The target is a bacterial putative pre-16S rRNA nuclease: MRLLGLDYGTRRIGVAVSDELAITAQSLCVIVRKTTAADLDKIAGIARERGVSAIVIGYPRRLDGTEGVECERVMRFAGCLESRCGLPVIVWDERFTTRDAEALLLEADMSRKKRKKVIDRVAAALILQGYMDSIKDTPTASRTGDEDS

The starting binder is a nanobody, numbered sequentially along its chain: QVQLQESGGGLVQAGGSLRLSCAASGRTSSIFAMGWFRQAPGKEREFVATVVVSSDYPVYADFVKGRFTLSRDNAKNMVYLQMNSLKPEDTAVYYCGAAGPGMALGSAEGYDYWGQGTQVTVSS

Structure prediction before any mutation:
């Protein structure tokens, strides 16, 4: 069960891929956006080449409640992905993507500009990792509260 | 933790209309999306429509666009499915589903909470 993760931006789409057990996400590439059709074709090609079983796309959230055009474009693109790839597409709330990467870079005393550049490179992996961590907590074969309580 | 309660199903003649409602209660702050699915006898549960509750952007299955309209009441964690121009092939049990921090488009995967279902029957 290999997964693909996407960070859908205005100019670029970050791409991440999981291992075949969907435990660890790694950054794969960045797609410089062109037309919607070209972007979809590139993603479909990667999904086919890597043998992924599902695609995870981040849903951006804004604190002021203006989710606006970016959220609508994400939802529309996600629908096109499903049709084009014939794969399940999961829309993942980015509020539940970990903040640990930024905190760790602050502890490393990186400048603001350098921290942003690093986070932009790994955003798709953070989105994908957030989703994969959430399904480990879903009640199936895994145990959830017994170890802590 | 999340309970879903559907209403509005029933028997209607082809060409008619029905409005389904789903109310969410419990830990509703954890809901990312609410959607409608349907299941006809001998078939798998089929995606109909969904919406991200915080942004109110609905997504529809291709087969229902133009006939069904999904809306919601943000303050009450309610979604509605207005079904117009109903056809006999729309006959199914309609389920309300709610997804946590993520949802699958076009499938029931990722939805953790479900209502009991409400029967919609469209006679020819």
């Amino acid at each position: 069960m290999r997964l693909l993760g996407l960070d859908y931006g205005t100019r670029r789409i970050g791409v991440a891929v999981s291992d075949e057990l969907a435990i660890t996400a790694q950054s794969l590439c960045v797609i410089v956006r062109k037309t919607t059709a070209a972007d979809l074709d590139k993603i479909a090609g990667i999904a086919r080449e890597r043998g992924v079983s599902a695609i995870v796309i981040g849903y951006p959230r804004r604190l002021d409640g203006t989710e606006g055009v970016e959220c609508e474009r994400v939802m529309r693109f996600a629908g096109c992905l499903e049709s084009r790839c014939g794969l399940p597409v999961i829309v993942w709330d980015e509020r539940f993507t970990t903040r640990d990467a930024e905190a760790l870079l602050l502890e490393a005393d990186m400048s603001r500009k350098k921290r942003k550049k690093v986070i932009d490179r790994v955003a798709a992996a953070l989105i994908l990792q957030g989703y994969m961590d959430s399904i480990k907590d879903t009640p199936t074969a895994s145990r959830t509260g017994d170890e802590d309580s | 933790q999340v309970q879903l309660q559907e209403s509005g199903g029933g028997l209607v003649q082809a060409g008619g209309s029905l409005r389904l409602s789903c109310a969410a209660s419990g830990r509703t702050s954890s809901i990312f999306a609410m959607g409608w699915f349907r299941q006809a006898p001998g078939k798998e549960r089929e995606f109909v429509a969904t919406v991200v509750v915080s942004s109110d952007y609905p997504v529809y299955a291709d087969f229902v666009k133009g006939r069904f309209t999904l809306s919601r009441d943000n303050a009450k964690n309610m979604v509605y499915l207005q079904m117009n121009s109903l056809k006999p092939e729309d006959t199914a049990v309609y389920y309300c589903g709610a997804a946590g921090p993520g949802m699958a488009l076009g499938s029931a995967e990722g939805y953790d909470y479900w209502g009991q279902g409400t029967q919609v029957t469209v006679s020819s």

All structures and binding effects here are computed rather than measured, and may be mistaken.

## Step 1: P101L

Binder P101, in CDR3, rests against target W92 and F96 and forms a backbone hydrogen bond with D93. What does P101L do?

It is predicted to impair binding severely. No reliable binding arrangement emerges. Proline's compact ring may both fit the aromatic surface and hold the backbone in position, a restraint leucine cannot supply.

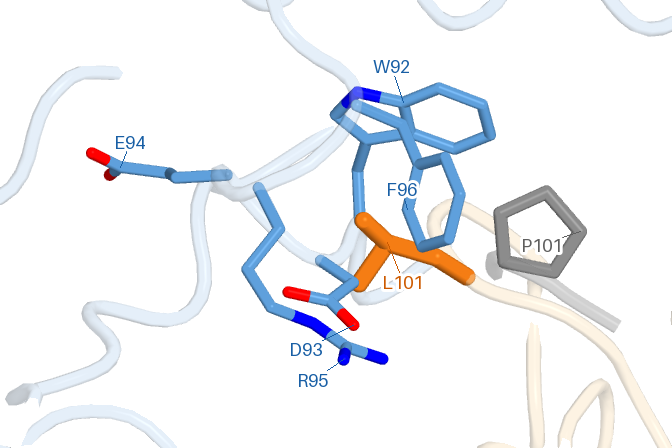
P101L overlaid on the earlier pose near W92, D93 and F96, with the old side chain gray, the new one orange and target residues blue. The close-ups each come from a single predicted structure, whose polar contacts are dashed; the text follows the consensus of the predictions, so the two can differ.

## Step 2: L105I and G106R

In CDR3, L105 contacts target A78, V89 and V91 and hydrogen-bonds to the V89 backbone, while G106 grazes E82. How do L105I and G106R fare together?

The modelled interaction gets much weaker, and the binder's placement becomes uncertain. Isoleucine branches nearer the backbone and may fit poorly, or arginine may crowd the site despite E82's opposite charge. Either could be responsible.

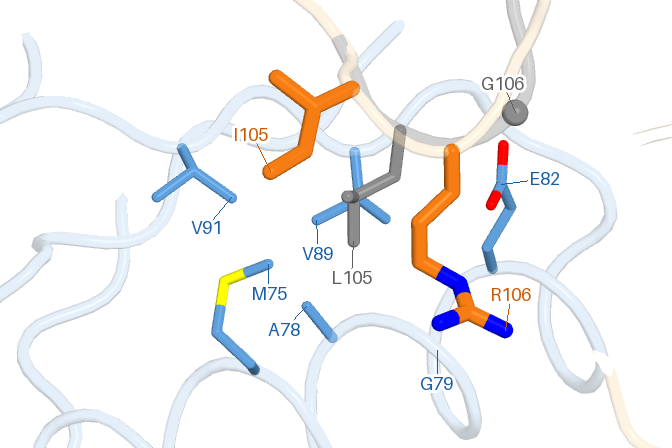
L105I and G106R beside target A78, E82, V89 and V91.

## Step 3: L105S

What if L105S alone replaces the leucine lying against target A78, V89 and V91?

Predicted binding suffers badly, with no dependable pose. Serine can still make backbone hydrogen bonds, so the likely problem is that a small polar side chain leaves this hydrophobic patch uncovered.

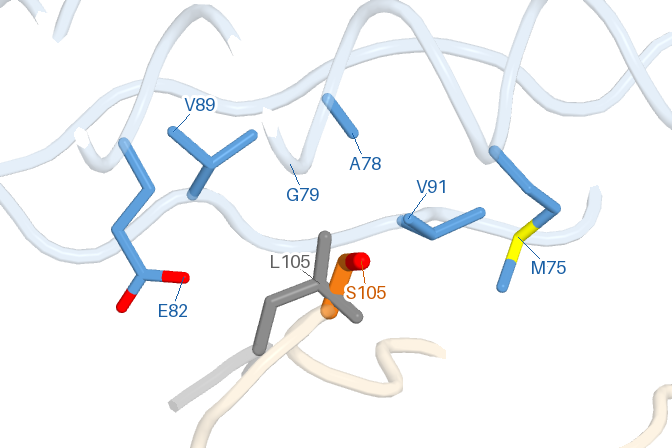
L105S with target A78, V89 and V91.

## Step 4: S55F

Binder S55, in CDR2, hydrogen-bonds to target Y59. What follows from S55F?

A far weaker interaction is predicted, and the complex has no clear arrangement. Phenylalanine removes the hydroxyl and adds a large ring, probably more than this position can accommodate.

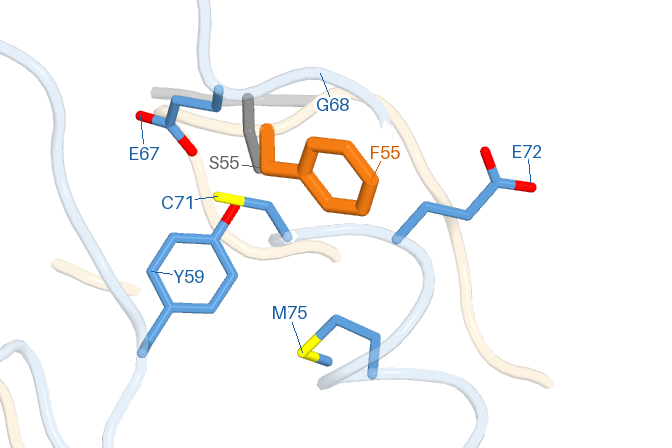
S55F overlaid on the earlier pose near target Y59, E67 and C71.

## Step 5: Y57F and P101L

Y57 in CDR2 leans on target E72 and M75, and P101 meets W92, D93 and F96. What is the effect of combining Y57F with P101L?

The pair is expected to impair binding greatly, leaving the pose unresolved. P101L has a similar effect alone, so this says little about Y57F.

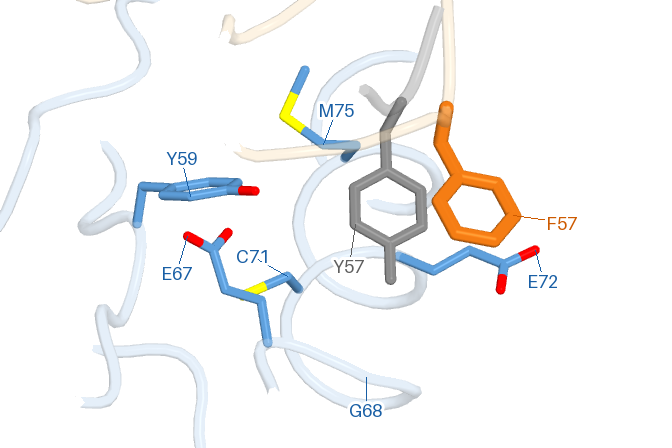
Y57F overlaid on the earlier pose near target E72 and M75.

## Step 6: S54T and S55K

In CDR2, S54 has no consistent target contact, while S55 hydrogen-bonds to Y59. How does the design respond to S54T with S55K?

Its modelled interaction becomes much weaker. T54 brushes target Y59 and E67, and K55 lies against E67 without the bond to Y59. Placing lysine beside an acidic residue apparently does not make up for the disturbance, though the two edits cannot be separated.

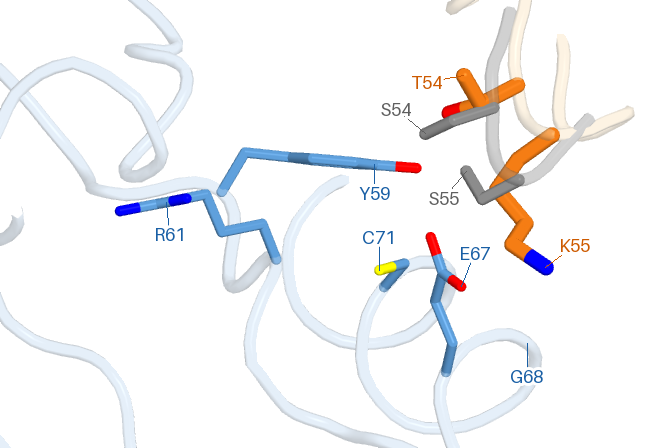
S54T and S55K near target Y59 and E67.

## Step 7: S55L

What happens when S55L alone replaces the serine bonded to target Y59?

This edit is predicted to impair binding sharply. L55 reaches target Y59, E67, C71 and E72, so wider contact is no guarantee of improvement. As with phenylalanine, bulk may be the trouble, perhaps by displacing the loop.

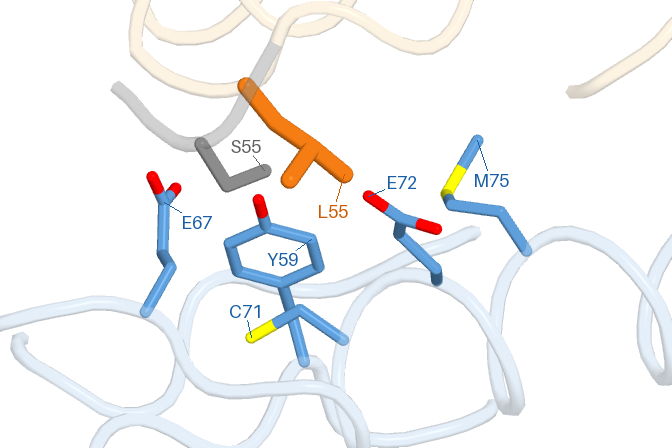
L55 from the S55L edit among target Y59, E67, C71 and E72.

## Step 8: F32N and S54T

F32 in CDR1 sits against target Y59, V91 and D93, whereas S54 has no steady partner. Where do F32N and S54T lead?

They lead to a much weaker modelled interaction with no trustworthy pose. Small, polar asparagine plausibly gives up useful hydrophobic contact, but S54T may contribute too.

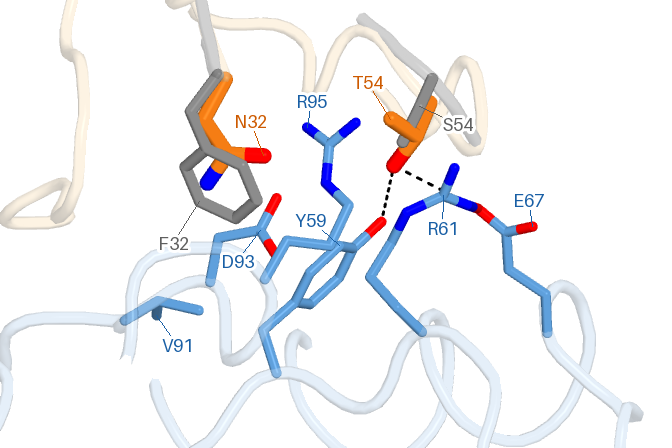
F32N and S54T with target Y59, V91 and D93.

## Step 9: V52I and G102I

V52 in CDR2 touches target Y59 and M75, and G102 in CDR3 only skims V91 and W92. What comes of V52I plus G102I?

Binding is predicted to be greatly impaired, and the binder finds no settled position. Both edits add bulk, especially the jump from glycine to branched isoleucine, and either could overfill its site.

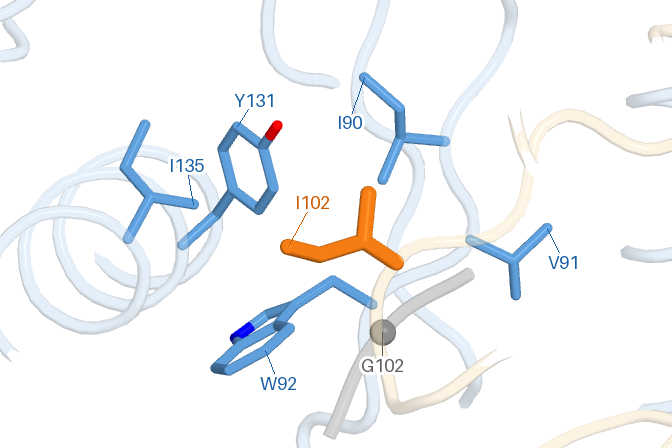
G102I near target V91, W92 and Y131.

## Step 10: Y57R and D112N

Y57 contacts target E72 and M75, while D112 in CDR3 just reaches T138. How do Y57R and D112N affect the complex?

The computed interaction weakens drastically, and the pose is uncertain. Charged arginine may be a poor partner for hydrophobic M75, even with E72 nearby. The effect of losing D112's charge is not isolated.

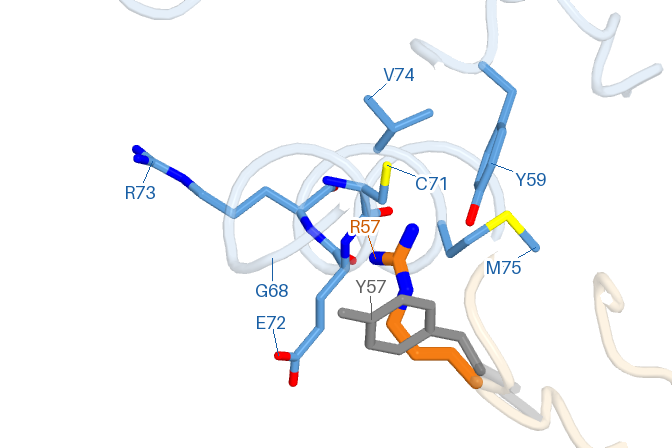
Y57R overlaid on the earlier pose beside target E72 and M75.

## Step 11: G102A

G102 makes only faint contact with target V91 and W92. What does G102A change?

The modelled interaction gets stronger, making this the best design so far, and G102A is carried forward. A102 nestles against target W92 and Y131. Its methyl group probably fills a small gap by these rings, one that may be too tight for isoleucine, and could also steady the loop.

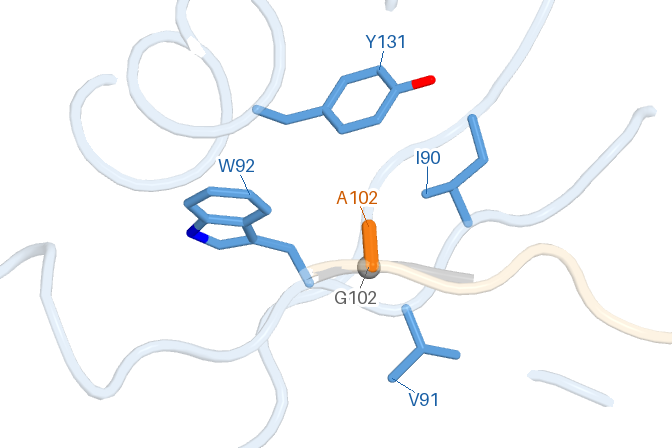
G102A beside target W92 and Y131.

## Step 12: S55G and M103F

S55 now only brushes target Y59. M103 in CDR3 contacts M75 and V91 and hydrogen-bonds to the V91 backbone. What results from S55G with M103F?

Together they are predicted to improve binding, and both join the best design so far. G55 still brushes Y59, and F103 keeps methionine's partners and backbone bond, so the contacts do not explain the gain. A rigid ring might cover the hydrophobic surface better, or glycine might ease the CDR2 turn.

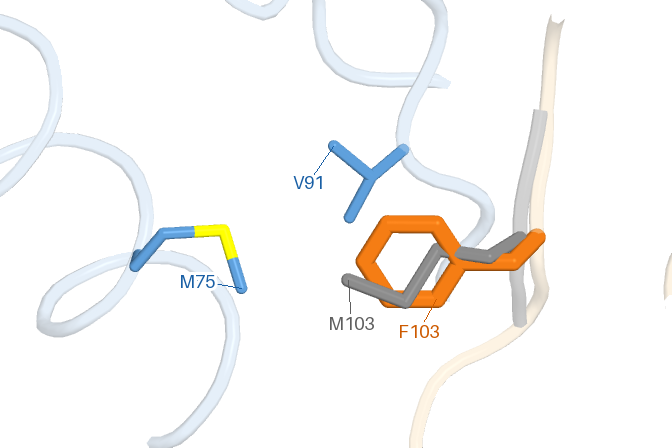
M103F against target M75 and V91.

## Step 13: F32H and G55Y

F32 now touches target Y59, V91, W92 and D93, while G55 grazes Y59. How does the combination of F32H and G55Y perform?

Predicted binding falls steeply, with no convincing pose. Histidine makes a largely hydrophobic contact more polar, and tyrosine adds bulk where large residues have already fared poorly. Both are plausible causes.

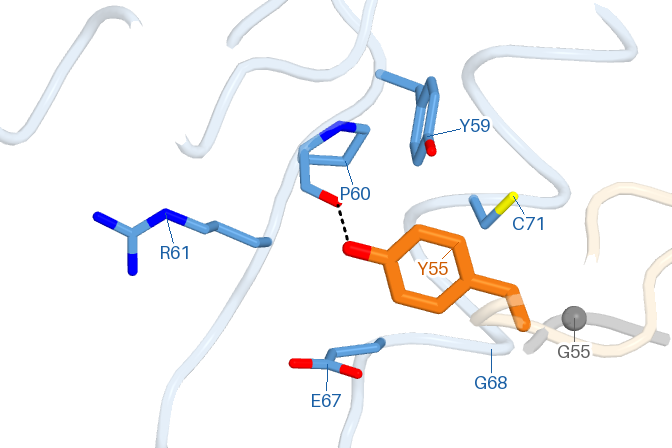
G55Y near target Y59, R61 and E67.

## Step 14: S54Q and F103T

S54 now lightly touches target Y59, and F103 covers M75 and V91, with a backbone bond to V91. What do S54Q and F103T bring?

They bring a far weaker modelled interaction and an ill-defined complex. Threonine is probably too short and polar to cover the surface that methionine or phenylalanine does, although the longer Q54 could also interfere.

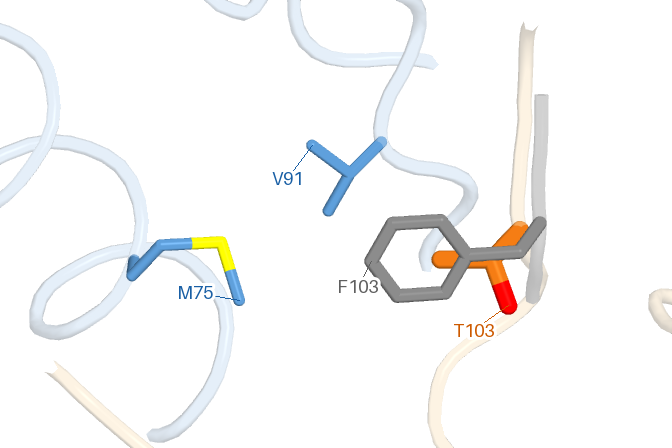
F103T with target M75 and V91.

## Step 15: A104T and Y113R

In CDR3, A104 skims target V89 and I90, and Y113 has no lasting target contact. What is the outcome of A104T with Y113R?

A stronger interaction is predicted, so both edits enter the best design so far. T104 rests against target I90, while R113 also lacks a steady partner. Threonine suits an extended backbone and may fit I90 more snugly, but an indirect effect of Y113R remains possible.

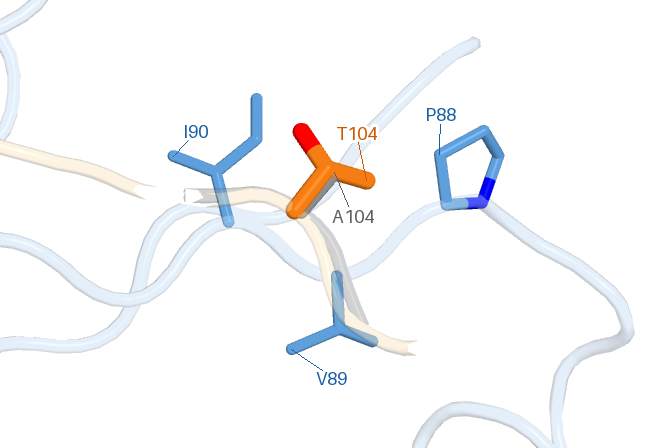
A104T beside target V89 and I90.

## Step 16: Y57F

Y57 now lies against target E72, M75 and R76. What does Y57F do by itself?

The modelled interaction stays about the same, and the best design so far keeps tyrosine. F57 retains only the E72 contact, suggesting that the hydroxyl and the lost contacts add little here.

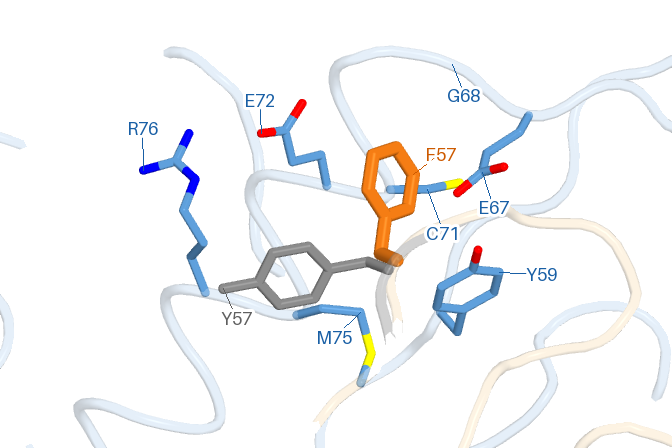
Y57F near target E72, M75 and R76.

## Step 17: F32W

How does F32W alter things at the position touching target Y59, V91, W92 and D93?

It is predicted to impair binding heavily. W32 touches the same four residues, so the contacts offer no explanation. The larger ring system may strain the fit.

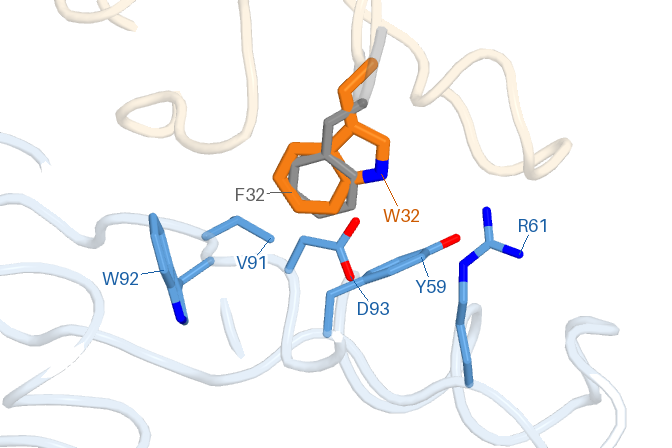
F32W among target Y59, V91, W92 and D93.

## Step 18: F32L and Y57I

F32 meets target Y59, V91, W92 and D93, and Y57 meets E72, M75 and R76. What happens with F32L and Y57I?

Predicted binding is essentially unchanged, and neither edit is kept. L32 loses only W92, while I57 touches Y59, C71, E72 and M75. Elsewhere, binder S29 and I31 gain backbone hydrogen bonds to target R95 and R61, respectively, and binder V52 regains contact with M75. Aliphatic side chains seem workable as a pair, perhaps because these new contacts offset the losses.

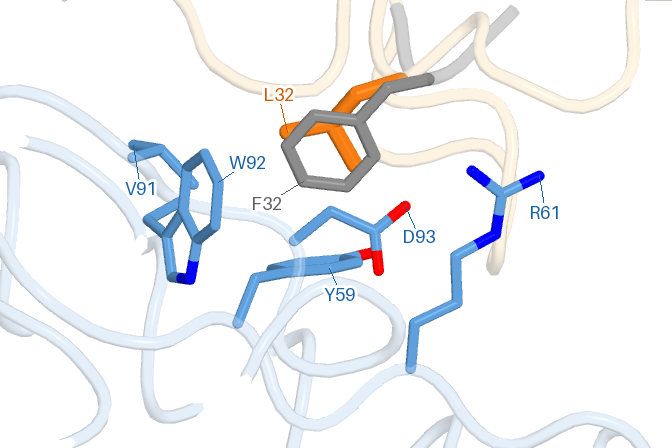
F32L among target Y59, R61, V91, W92 and D93.

## What the predictions favor

The best design overall comes from step 15 and carries S55G, G102A, M103F, A104T and Y113R. Its modelled interaction is much stronger than the starting design's, with a confidently predicted interface.

Its sequence is: QVQLQESGGGLVQAGGSLRLSCAASGRTSSIFAMGWFRQAPGKEREFVATVVVSGDYPVYADFVKGRFTLSRDNAKNMVYLQMNSLKPEDTAVYYCGAAGPAFTLGSAEGYDRWGQGTQVTVSS

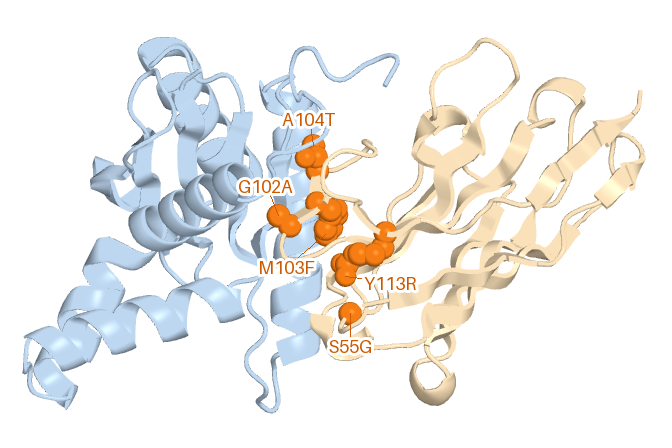
The final complex, with the target pale blue, the binder pale orange and side chains that differ from the start as orange spheres.

The predictions favor a CDR3 that runs along the target's V89–D93 strand, with backbone hydrogen bonds from binder positions 101, 103 and 105. They favor proline at 101 against target W92 and F96, a small alanine at 102 beside W92 and Y131, and leucine at 105 on A78, V89 and V91. The best design also has a large hydrophobic residue at 103, over target M75 and V91, and threonine at 104 against I90, though each arrived with a second edit.

In the other loops, binder position 32 appears to suit a medium-sized hydrophobic side chain against target Y59 and V91: phenylalanine, or leucine when paired with I57. Binder V52 supports the contact with Y59, and position 55 does best with glycine or serine. Position 57, beside target E72 and M75, accepts tyrosine, phenylalanine or, with L32, isoleucine.

The clearest things to avoid are bulk at binder position 55, tryptophan at 32, leucine at 101 and serine at 105. Polar residues at 32 and 103, arginine at 57 and isoleucine at 102 also look unfavorable, but are tested only alongside other edits.